Designing a minibinder against a bacterial kinase

This site on a bacterial kinase poses a mixed chemical problem. Aromatic and aliphatic side chains lie among charged and hydroxyl groups, mostly on helices, so a binder must cover nonpolar surface without stranding polar atoms away from water.

The target sequence: MTTPRLYLVCGLPGAGKTTRSRAIAARDTRAIRLCTDDWLEALGISLVDYPPRFRFEPHLLQHAEQLLRAGVSVIAEFATWSRSERDAIRAVARRSGAAVELHFVDAATDVLARRIRERGGPHAEVLERDILLKLGHRFERPTADEAATYDRYLGPQDSQSE

The starting binder, 76 residues long: MKTRVELLEDMIDAVRDGLPYFDAMAKMYYDEEKDRFWYWLAPKGAEPFAYGEMLGPYTEEEMLAALERELEEAKQ

Predicted starting complex, target first:
Amino acid sequence: MTTPRLYLVCGLPGAGKTTRSRAIAARDTRAIRLCTDDWLEALGISLVDYPPRFRFEPHLLQHAEQLLRAGVSVIAEFATWSRSERDAIRAVARRSGAAVELHFVDAATDVLARRIRERGGPHAEVLERDILLKLGHRFERPTADEAATYDRYLGPQDSQSE
Amino acid sequence: MKTRVELLEDMIDAVRDGLPYFDAMAKMYYDEEKDRFWYWLAPKGAEPFAYGEMLGPYTEEEMLAALERELEEAKQ
Repeated sequence: MTTPRLYLVCGLPGAGKTTRSRAIAARDTRAIRLCTDDWLEALGISLVDYPPRFRFEPHLLQHAEQLLRAGVSVIAEFATWSRSERDAIRAVARRSGAAVELHFVDAATDVLARRIRERGGPHAEVLERDILLKLGHRFERPTADEAATYDRYLGPQDSQSE
Repeated sequence: MKTRVELLEDMIDAVRDGLPYFDAMAKMYYDEEKDRFWYWLAPKGAEPFAYGEMLGPYTEEEMLAALERELEEAKQ
């Protein structure tokens, strides 16, 4: 029995979180991917309808905790914009007896905007370049100090699959 | 590791800058088309992500007034 692992994947829209999550799942075939956006879409809830998103995300984290306590690894593709949100999720993993690693994906704003446009869907309708710049200012990018708190850290340069 | 006072001060600054605010203890978002704010704030002493009921919609003035009330309570 190996120690369960939480793979926390963070980054702005269009940065490549889903691509990274799929790569993790391909390598760790027993890990369960939990993606907030997938659940909202399955329920017919707009991805930019924030009240139901914020109401739902704590329950998805609780589900991740249950999986980890059962010895099941989790790929967490949550909207984690702040250091405090990532710290809280890491604390959940630690108290569940899990190892935790952080995957930070990033791209320049013009690249984010292009990828969102090319995919289409609800993000393409509302996430214009100017909005992405504002969100980029709010996004607290992991620092070296934060990265050191994880068992493993993979930054943008460690992931070239995009 | 923000105190509740620091968190609320940061949220007030975000309102003035027209920006959303995302934290383990609070969420705030701003709908630019409607020019309205909404927020959640976890009760004092609550676990991360343990938000109360969403409050809003608010104008900028109303949002600032609500956050100033929360800030005053936090200082007590």

Every structure here is predicted, and every binding outcome is inferred from those structures rather than measured. Each mutant is made from, and compared with, the best design so far, the incumbent. Edited residues always belong to the binder, and the partners they touch to the target.

1. The first mutant changes Lys2 to Tyr, Ala24 to Asn and Tyr29 to Val. Lys2 grazes target Glu140, and Tyr29 lies against Tyr50 and Pro51. Loop residue Ala24 rests on target Ser84 and Glu85, its backbone hydrogen-bonded to the serine. The takeaway is that predicted binding deteriorates. Asn24 adds contacts, but Tyr2 finds no steady partner and Val29 loses Pro51, a possible source of the cost.

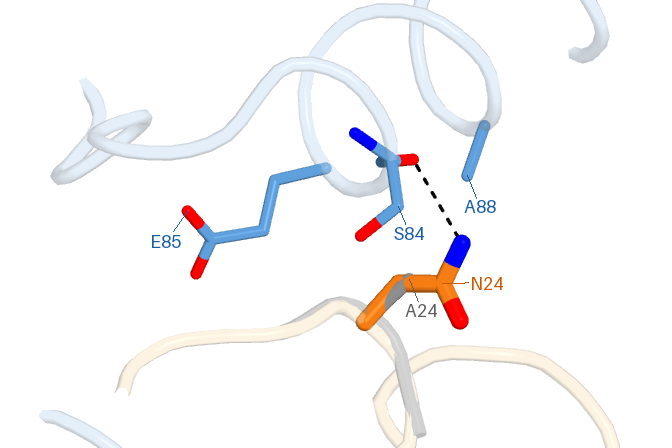
Ala24 to Asn beside target Ser84, Glu85 and Ala88, with the old side chain gray, the new one orange and target residues blue. These views use one predicted model apiece and draw its polar contacts as dashes; only those that persist from model to model count as bonds in the text.

2. Next come Tyr21 to Gln, Ala24 to Asn and Lys27 to Tyr. Tyr21 touches target Arg138, Ala24 sits at Ser84, and Lys27, on the second strand, leans on Phe54 and pairs with Glu85. Given these edits, the mutant is expected to bind far less well than the incumbent. No reliable pose emerges, so blaming the lost salt bridge is conjecture.

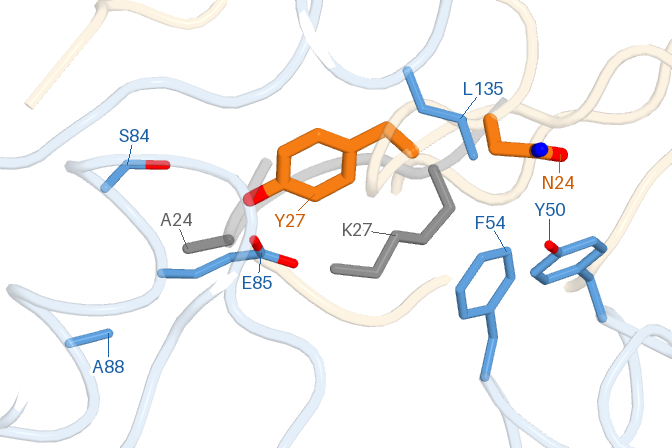
Ala24 to Asn and Lys27 to Tyr, superposed on the incumbent's pose near target Phe54, Ser84 and Glu85.

3. Ala24 to Tyr alone replaces the methyl against target Ser84 and Glu85. As a result, predicted affinity decreases sharply. The tyrosine reaches Ala88, but the backbone hydrogen bond to Ser84 disappears. The loop probably sits too close to the target helix to accommodate a ring comfortably.

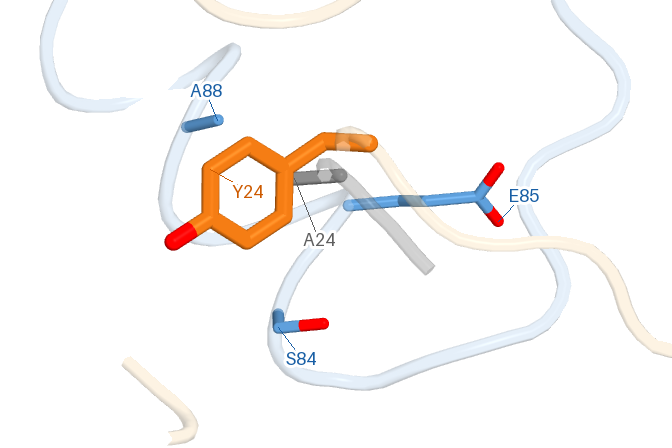
Ala24 to Tyr beside target Ser84, Glu85 and Ala88.

4. Around the first strand, this mutant takes Pro20 to Ile, Tyr21 to Phe and Asp23 to Lys. Pro20 touches target Leu135 and, like Tyr21, Arg138, while Asp23 hydrogen-bonds to Ser84. In terms of modelled binding, this is a step backward. Ile20 shifts to Lys134, Phe21 only brushes Arg138, and Lys23 pairs with Glu140. The new contacts may not repay those lost at Ser84 and Leu135.

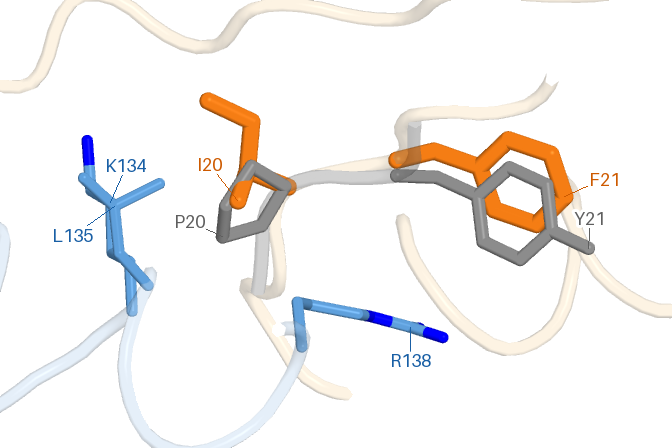
Pro20 to Ile and Tyr21 to Phe near target Lys134, Leu135 and Arg138.

5. Here the edits are Leu19 to Phe, Tyr21 to Arg and Lys27 to Ile. Leu19 and Tyr21 both meet target Arg138, and Lys27 bridges to Glu85. The upshot is that computed binding deteriorates badly, with no dependable placement of the binder. Putting a cation near Arg138 and depriving Glu85 of its partner are both plausible causes.

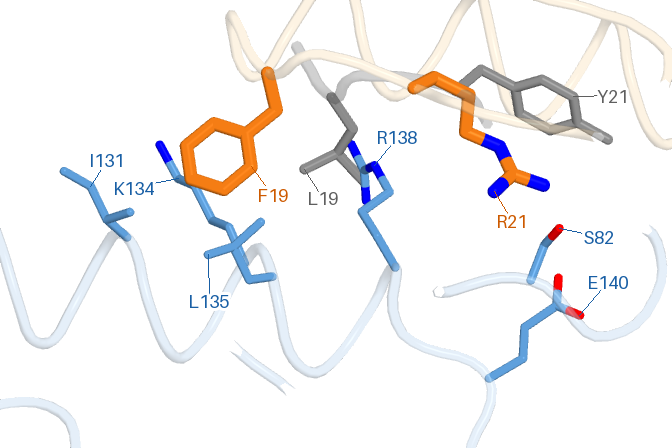
Leu19 to Phe and Tyr21 to Arg near target Lys134, Leu135 and Arg138.

6. Leu19 to Glu alters a loop residue lying against target Lys134 and Arg138. Given this edit, the mutant is expected to surpass the incumbent in binding, and it takes over. Glu19 keeps both contacts, hydrogen-bonds to His137 and forms a salt bridge with Arg138, while the binder's Gly18 backbone bonds to Lys134. Glutamate likely suits this basic patch because its methylenes preserve packing while its carboxylate complements the charge.

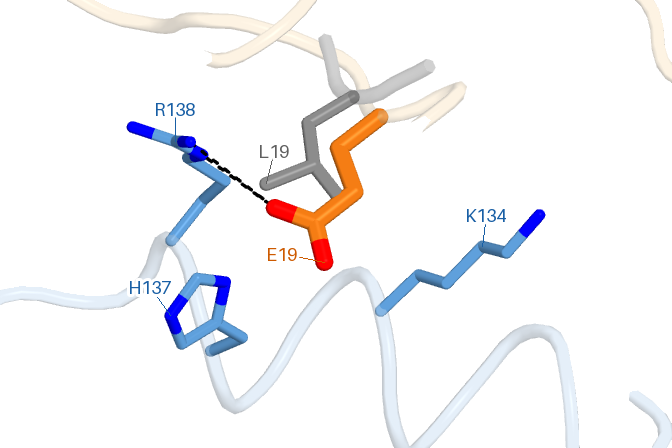
Leu19 to Glu among target Lys134, His137 and Arg138.

7. With Glu19 carried forward, the edits are Met1 to Phe, Asp23 to Ala and Tyr29 to Lys. Met1 skims target Ser84 and Asp87, Asp23 bonds to Ser84, and Tyr29 covers Tyr50 and Pro51. As a result of the three, predicted affinity falls steeply. The pose is uncertain, but removing both a hydrogen-bonding group and an aromatic contact could explain the drop.

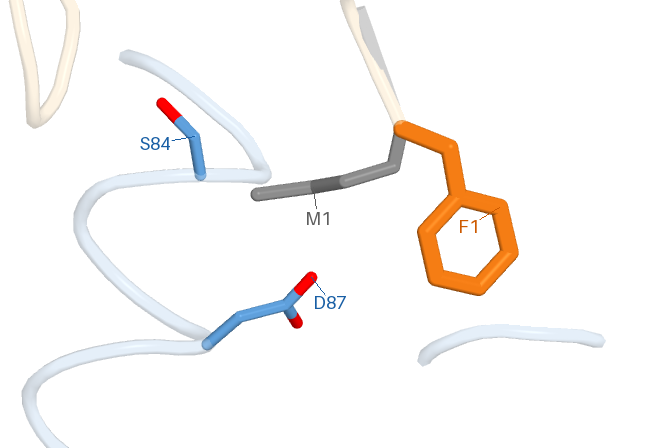
Met1 to Phe, superposed on the incumbent's pose near target Ser84 and Asp87.

8. This mutant combines Lys2 to Val, Asp17 to Glu and Phe22 to Asn. In the incumbent, Lys2 pairs with target Glu140, helical Asp17 pairs with Arg138, and Phe22 nestles among Phe54, Trp81 and Leu135. For predicted binding, this is a setback. Both salt bridges go, and Asn22 retains only Trp81. A small amide is probably a poor substitute for a ring in such nonpolar surroundings.

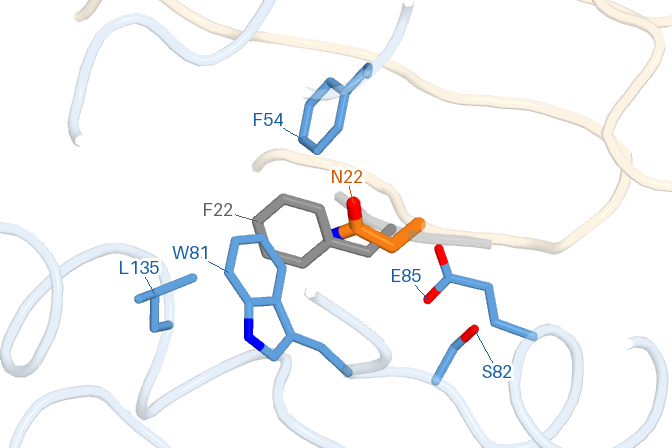
Phe22 to Asn among target Phe54, Trp81 and Leu135.

9. Asp17 to Thr, Glu19 to Tyr and Asp23 to Thr remove three carboxylates, two paired with target Arg138 and the last bonded to Ser84. The takeaway is weaker modelled binding. Tyr19 still covers the basic patch, but neither threonine holds a firm contact. Packing alone does not seem to replace the polar bonds.

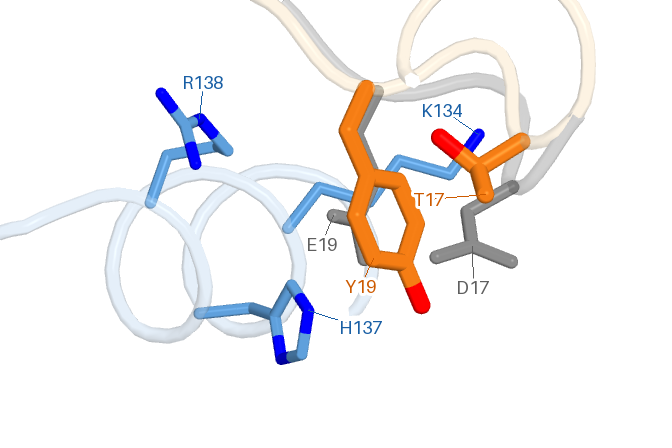
Glu19 to Tyr and Asp17 to Thr near target Lys134, His137 and Arg138.

10. Now come Ala14 to Asp, Ala24 to Lys and Lys27 to Arg. Helical Ala14 touches target Arg138, Ala24 meets Ser84 and Glu85, and Lys27 spans Phe54 and Glu85. Given these edits, binding is expected to fall far short of the incumbent's. Asp14 gains a salt bridge to Arg138 and Arg27 one to Glu57, yet binder Lys2 and Asp17 lose theirs. Lys24 keeps the backbone bond but leaves Glu85, so bulk there may matter even when that bond survives.

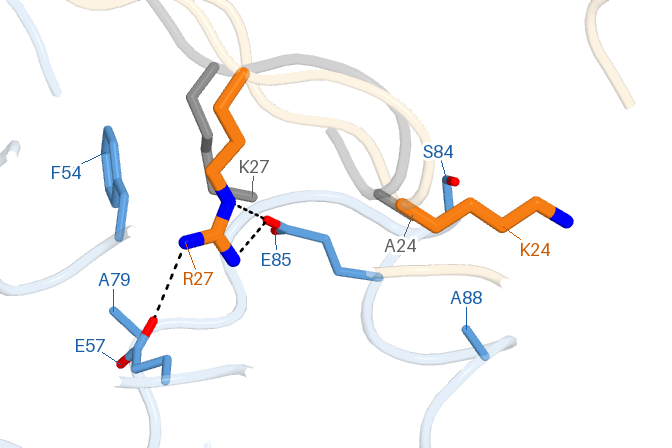
Ala24 to Lys and Lys27 to Arg near target Phe54, Glu57, Ser84 and Glu85.

11. Asp23 to Arg and Ala24 to Val alter two hydrogen-bond partners of target Ser84, and Tyr30 to Met changes a residue that grazes Lys134. As a result, computed affinity decreases greatly. The binder has no convincing pose, though disruption around Ser84 is a reasonable suspicion.

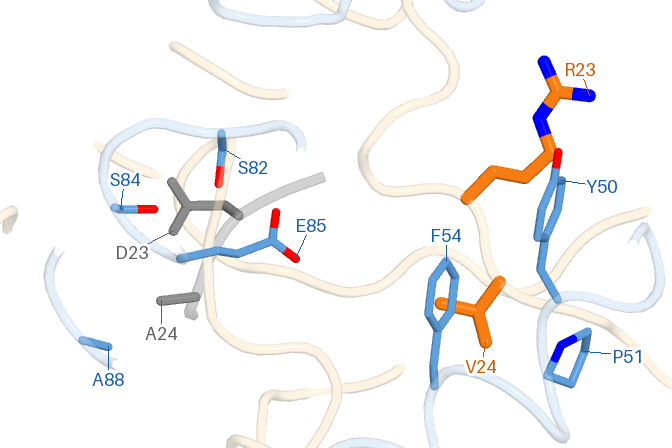
Ala24 to Val and Asp23 to Arg, superposed on the incumbent's pose near target Ser82, Ser84 and Glu85.

12. The edits are Asp10 to Glu, Glu19 to Arg and Ala24 to His. Asp10 just reaches target Arg138, Glu19 pairs with it, and Ala24 rests on Ser84 and Glu85. In terms of predicted binding, this is a large step backward. Arg19 puts positive charge beside Arg138, and His24 bonds to Ser84 but loses Glu85. Repulsion and crowding may both contribute.

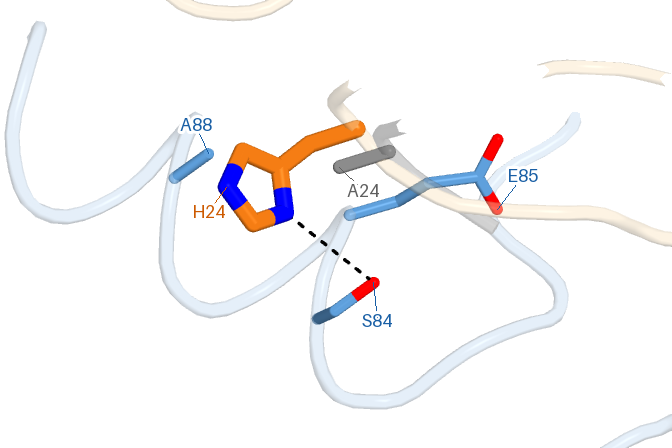
Ala24 to His beside target Ser84, Glu85 and Ala88.

13. This mutant carries Asp10 to Tyr, Tyr21 to Phe and Phe22 to Tyr. The first two residues lightly touch target Arg138, while Phe22 contacts Phe54, Trp81 and Leu135. The upshot is that predicted binding worsens. Tyr22 keeps all three partners and only the faint Arg138 contacts vanish, so the contacts offer little explanation. Burying a hydroxyl might carry a cost.

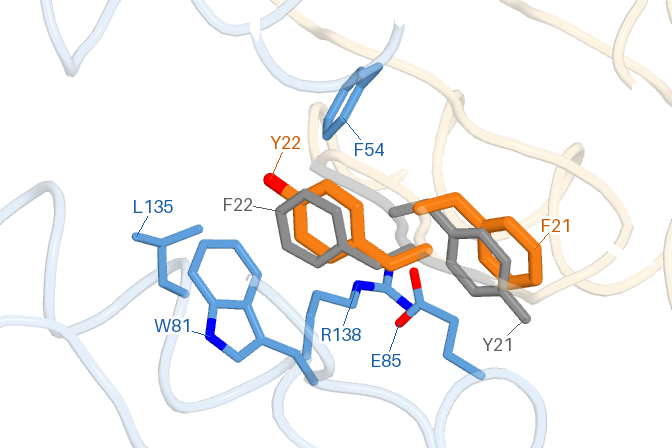
Phe22 to Tyr and Tyr21 to Phe near target Phe54, Trp81, Leu135 and Arg138.

14. Three loop residues change: Pro20 to Phe, Phe49 to Leu and Tyr51 to Pro. Pro20 now only skims target Leu135 and Arg138, Tyr51 grazes Phe54, and Phe49 lies among Pro58, Leu61, Glu85, Ala88 and Ile89. Given these edits, the mutant is expected to bind better, and it becomes the incumbent. Phe20 covers Ile131, Lys134 and Leu135 and bonds through its backbone to Arg138. Leu49 gives up only Pro58, which binder Pro51 picks up along with His59. Broader nonpolar packing probably helps, though no single edit can take the credit.

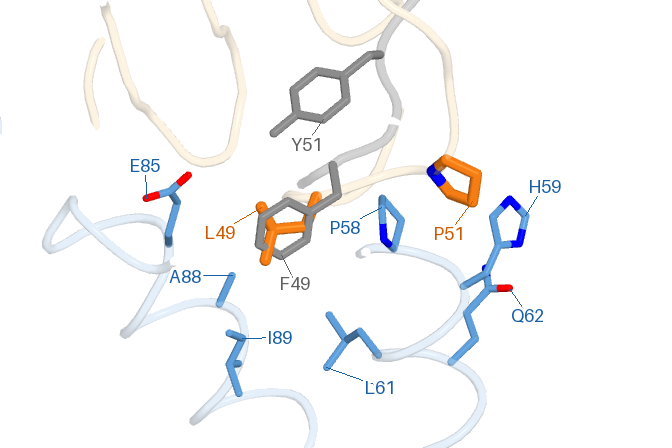
Phe49 to Leu and Tyr51 to Pro near target Pro58, His59, Leu61 and Ile89.

15. On that new background, Glu53 to Gln neutralizes a loop residue salt-bridged to target Arg55. As a result, predicted affinity roughly holds, and the incumbent stays. Gln53 hydrogen-bonds to the same arginine, suggesting that a neutral polar partner serves about as well here.

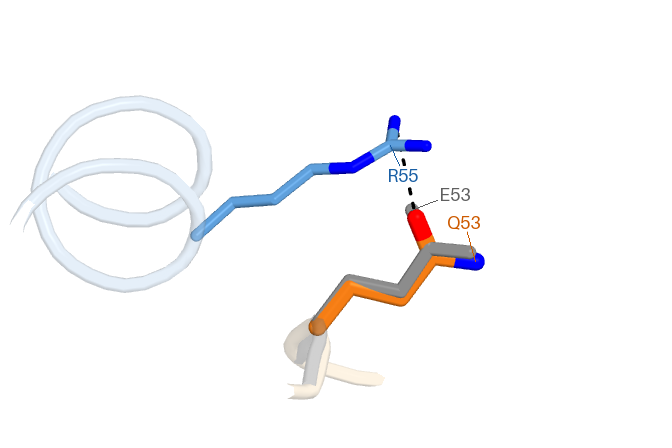
Glu53 to Gln beside target Arg55.

16. This mutant takes Phe20 to Ala, Glu32 to Ala and Leu49 to His. Phe20 covers target Ile131, Lys134 and Leu135, Glu32 pairs with Lys134 close to Asp130, and Leu49 meets Leu61, Glu85, Ala88 and Ile89. In modelled binding, this loses ground. Ala20 keeps only its backbone bond, and His49 only Leu61. The lost packing and salt bridge likely outweigh any relief of repulsion at Asp130.

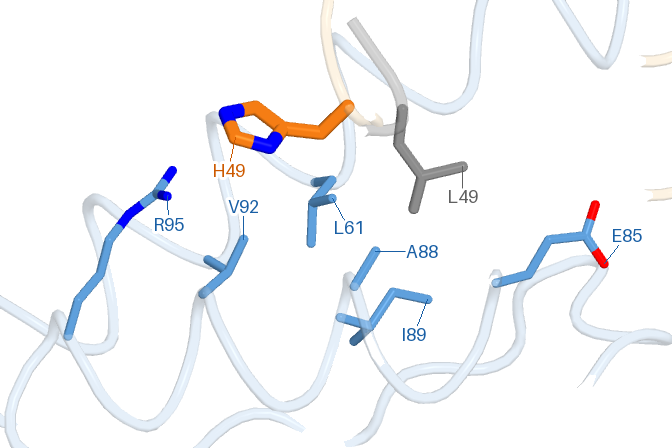
Leu49 to His near target Leu61, Glu85, Ala88 and Ile89.

The best design overall is mutant 14, which carries Leu19 to Glu, Pro20 to Phe, Phe49 to Leu and Tyr51 to Pro. It is predicted to bind far better than the starting design, and its interface is modelled with confidence.

Its sequence: MKTRVELLEDMIDAVRDGEFYFDAMAKMYYDEEKDRFWYWLAPKGAEPLAPGEMLGPYTEEEMLAALERELEEAKQ

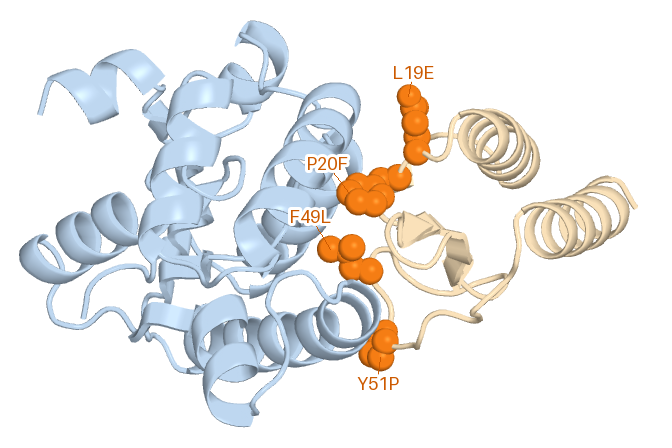
The final complex, with the target pale blue, the binder pale orange and side chains that differ from the start as orange spheres.

At the target's basic patch of Lys134, His137 and Arg138, the predictions favor an acid at binder position 19, the only gain traced to a single edit. They also favor nonpolar side chains on the binder: Phe20 over target Ile131 and Leu135, Phe22 against Phe54 and Trp81, Leu49 against Leu61 and Ile89, and a proline at position 51 beside Pro58. These preferences come from combined edits and are less certain individually.

Around target Ser84 and Glu85, the models favor a small residue at binder position 24, with Asp23 supplying a hydrogen bond and Lys27 a salt bridge. Binder Tyr29 appears worth keeping against target Tyr50 and Pro51, while position 53 accepts an acid or an amide. The predictions argue against bulk at binder position 24, positive charge beside target Arg138, and small or polar replacements at binder positions 20, 22 and 49, even when such mutants pick up contacts elsewhere.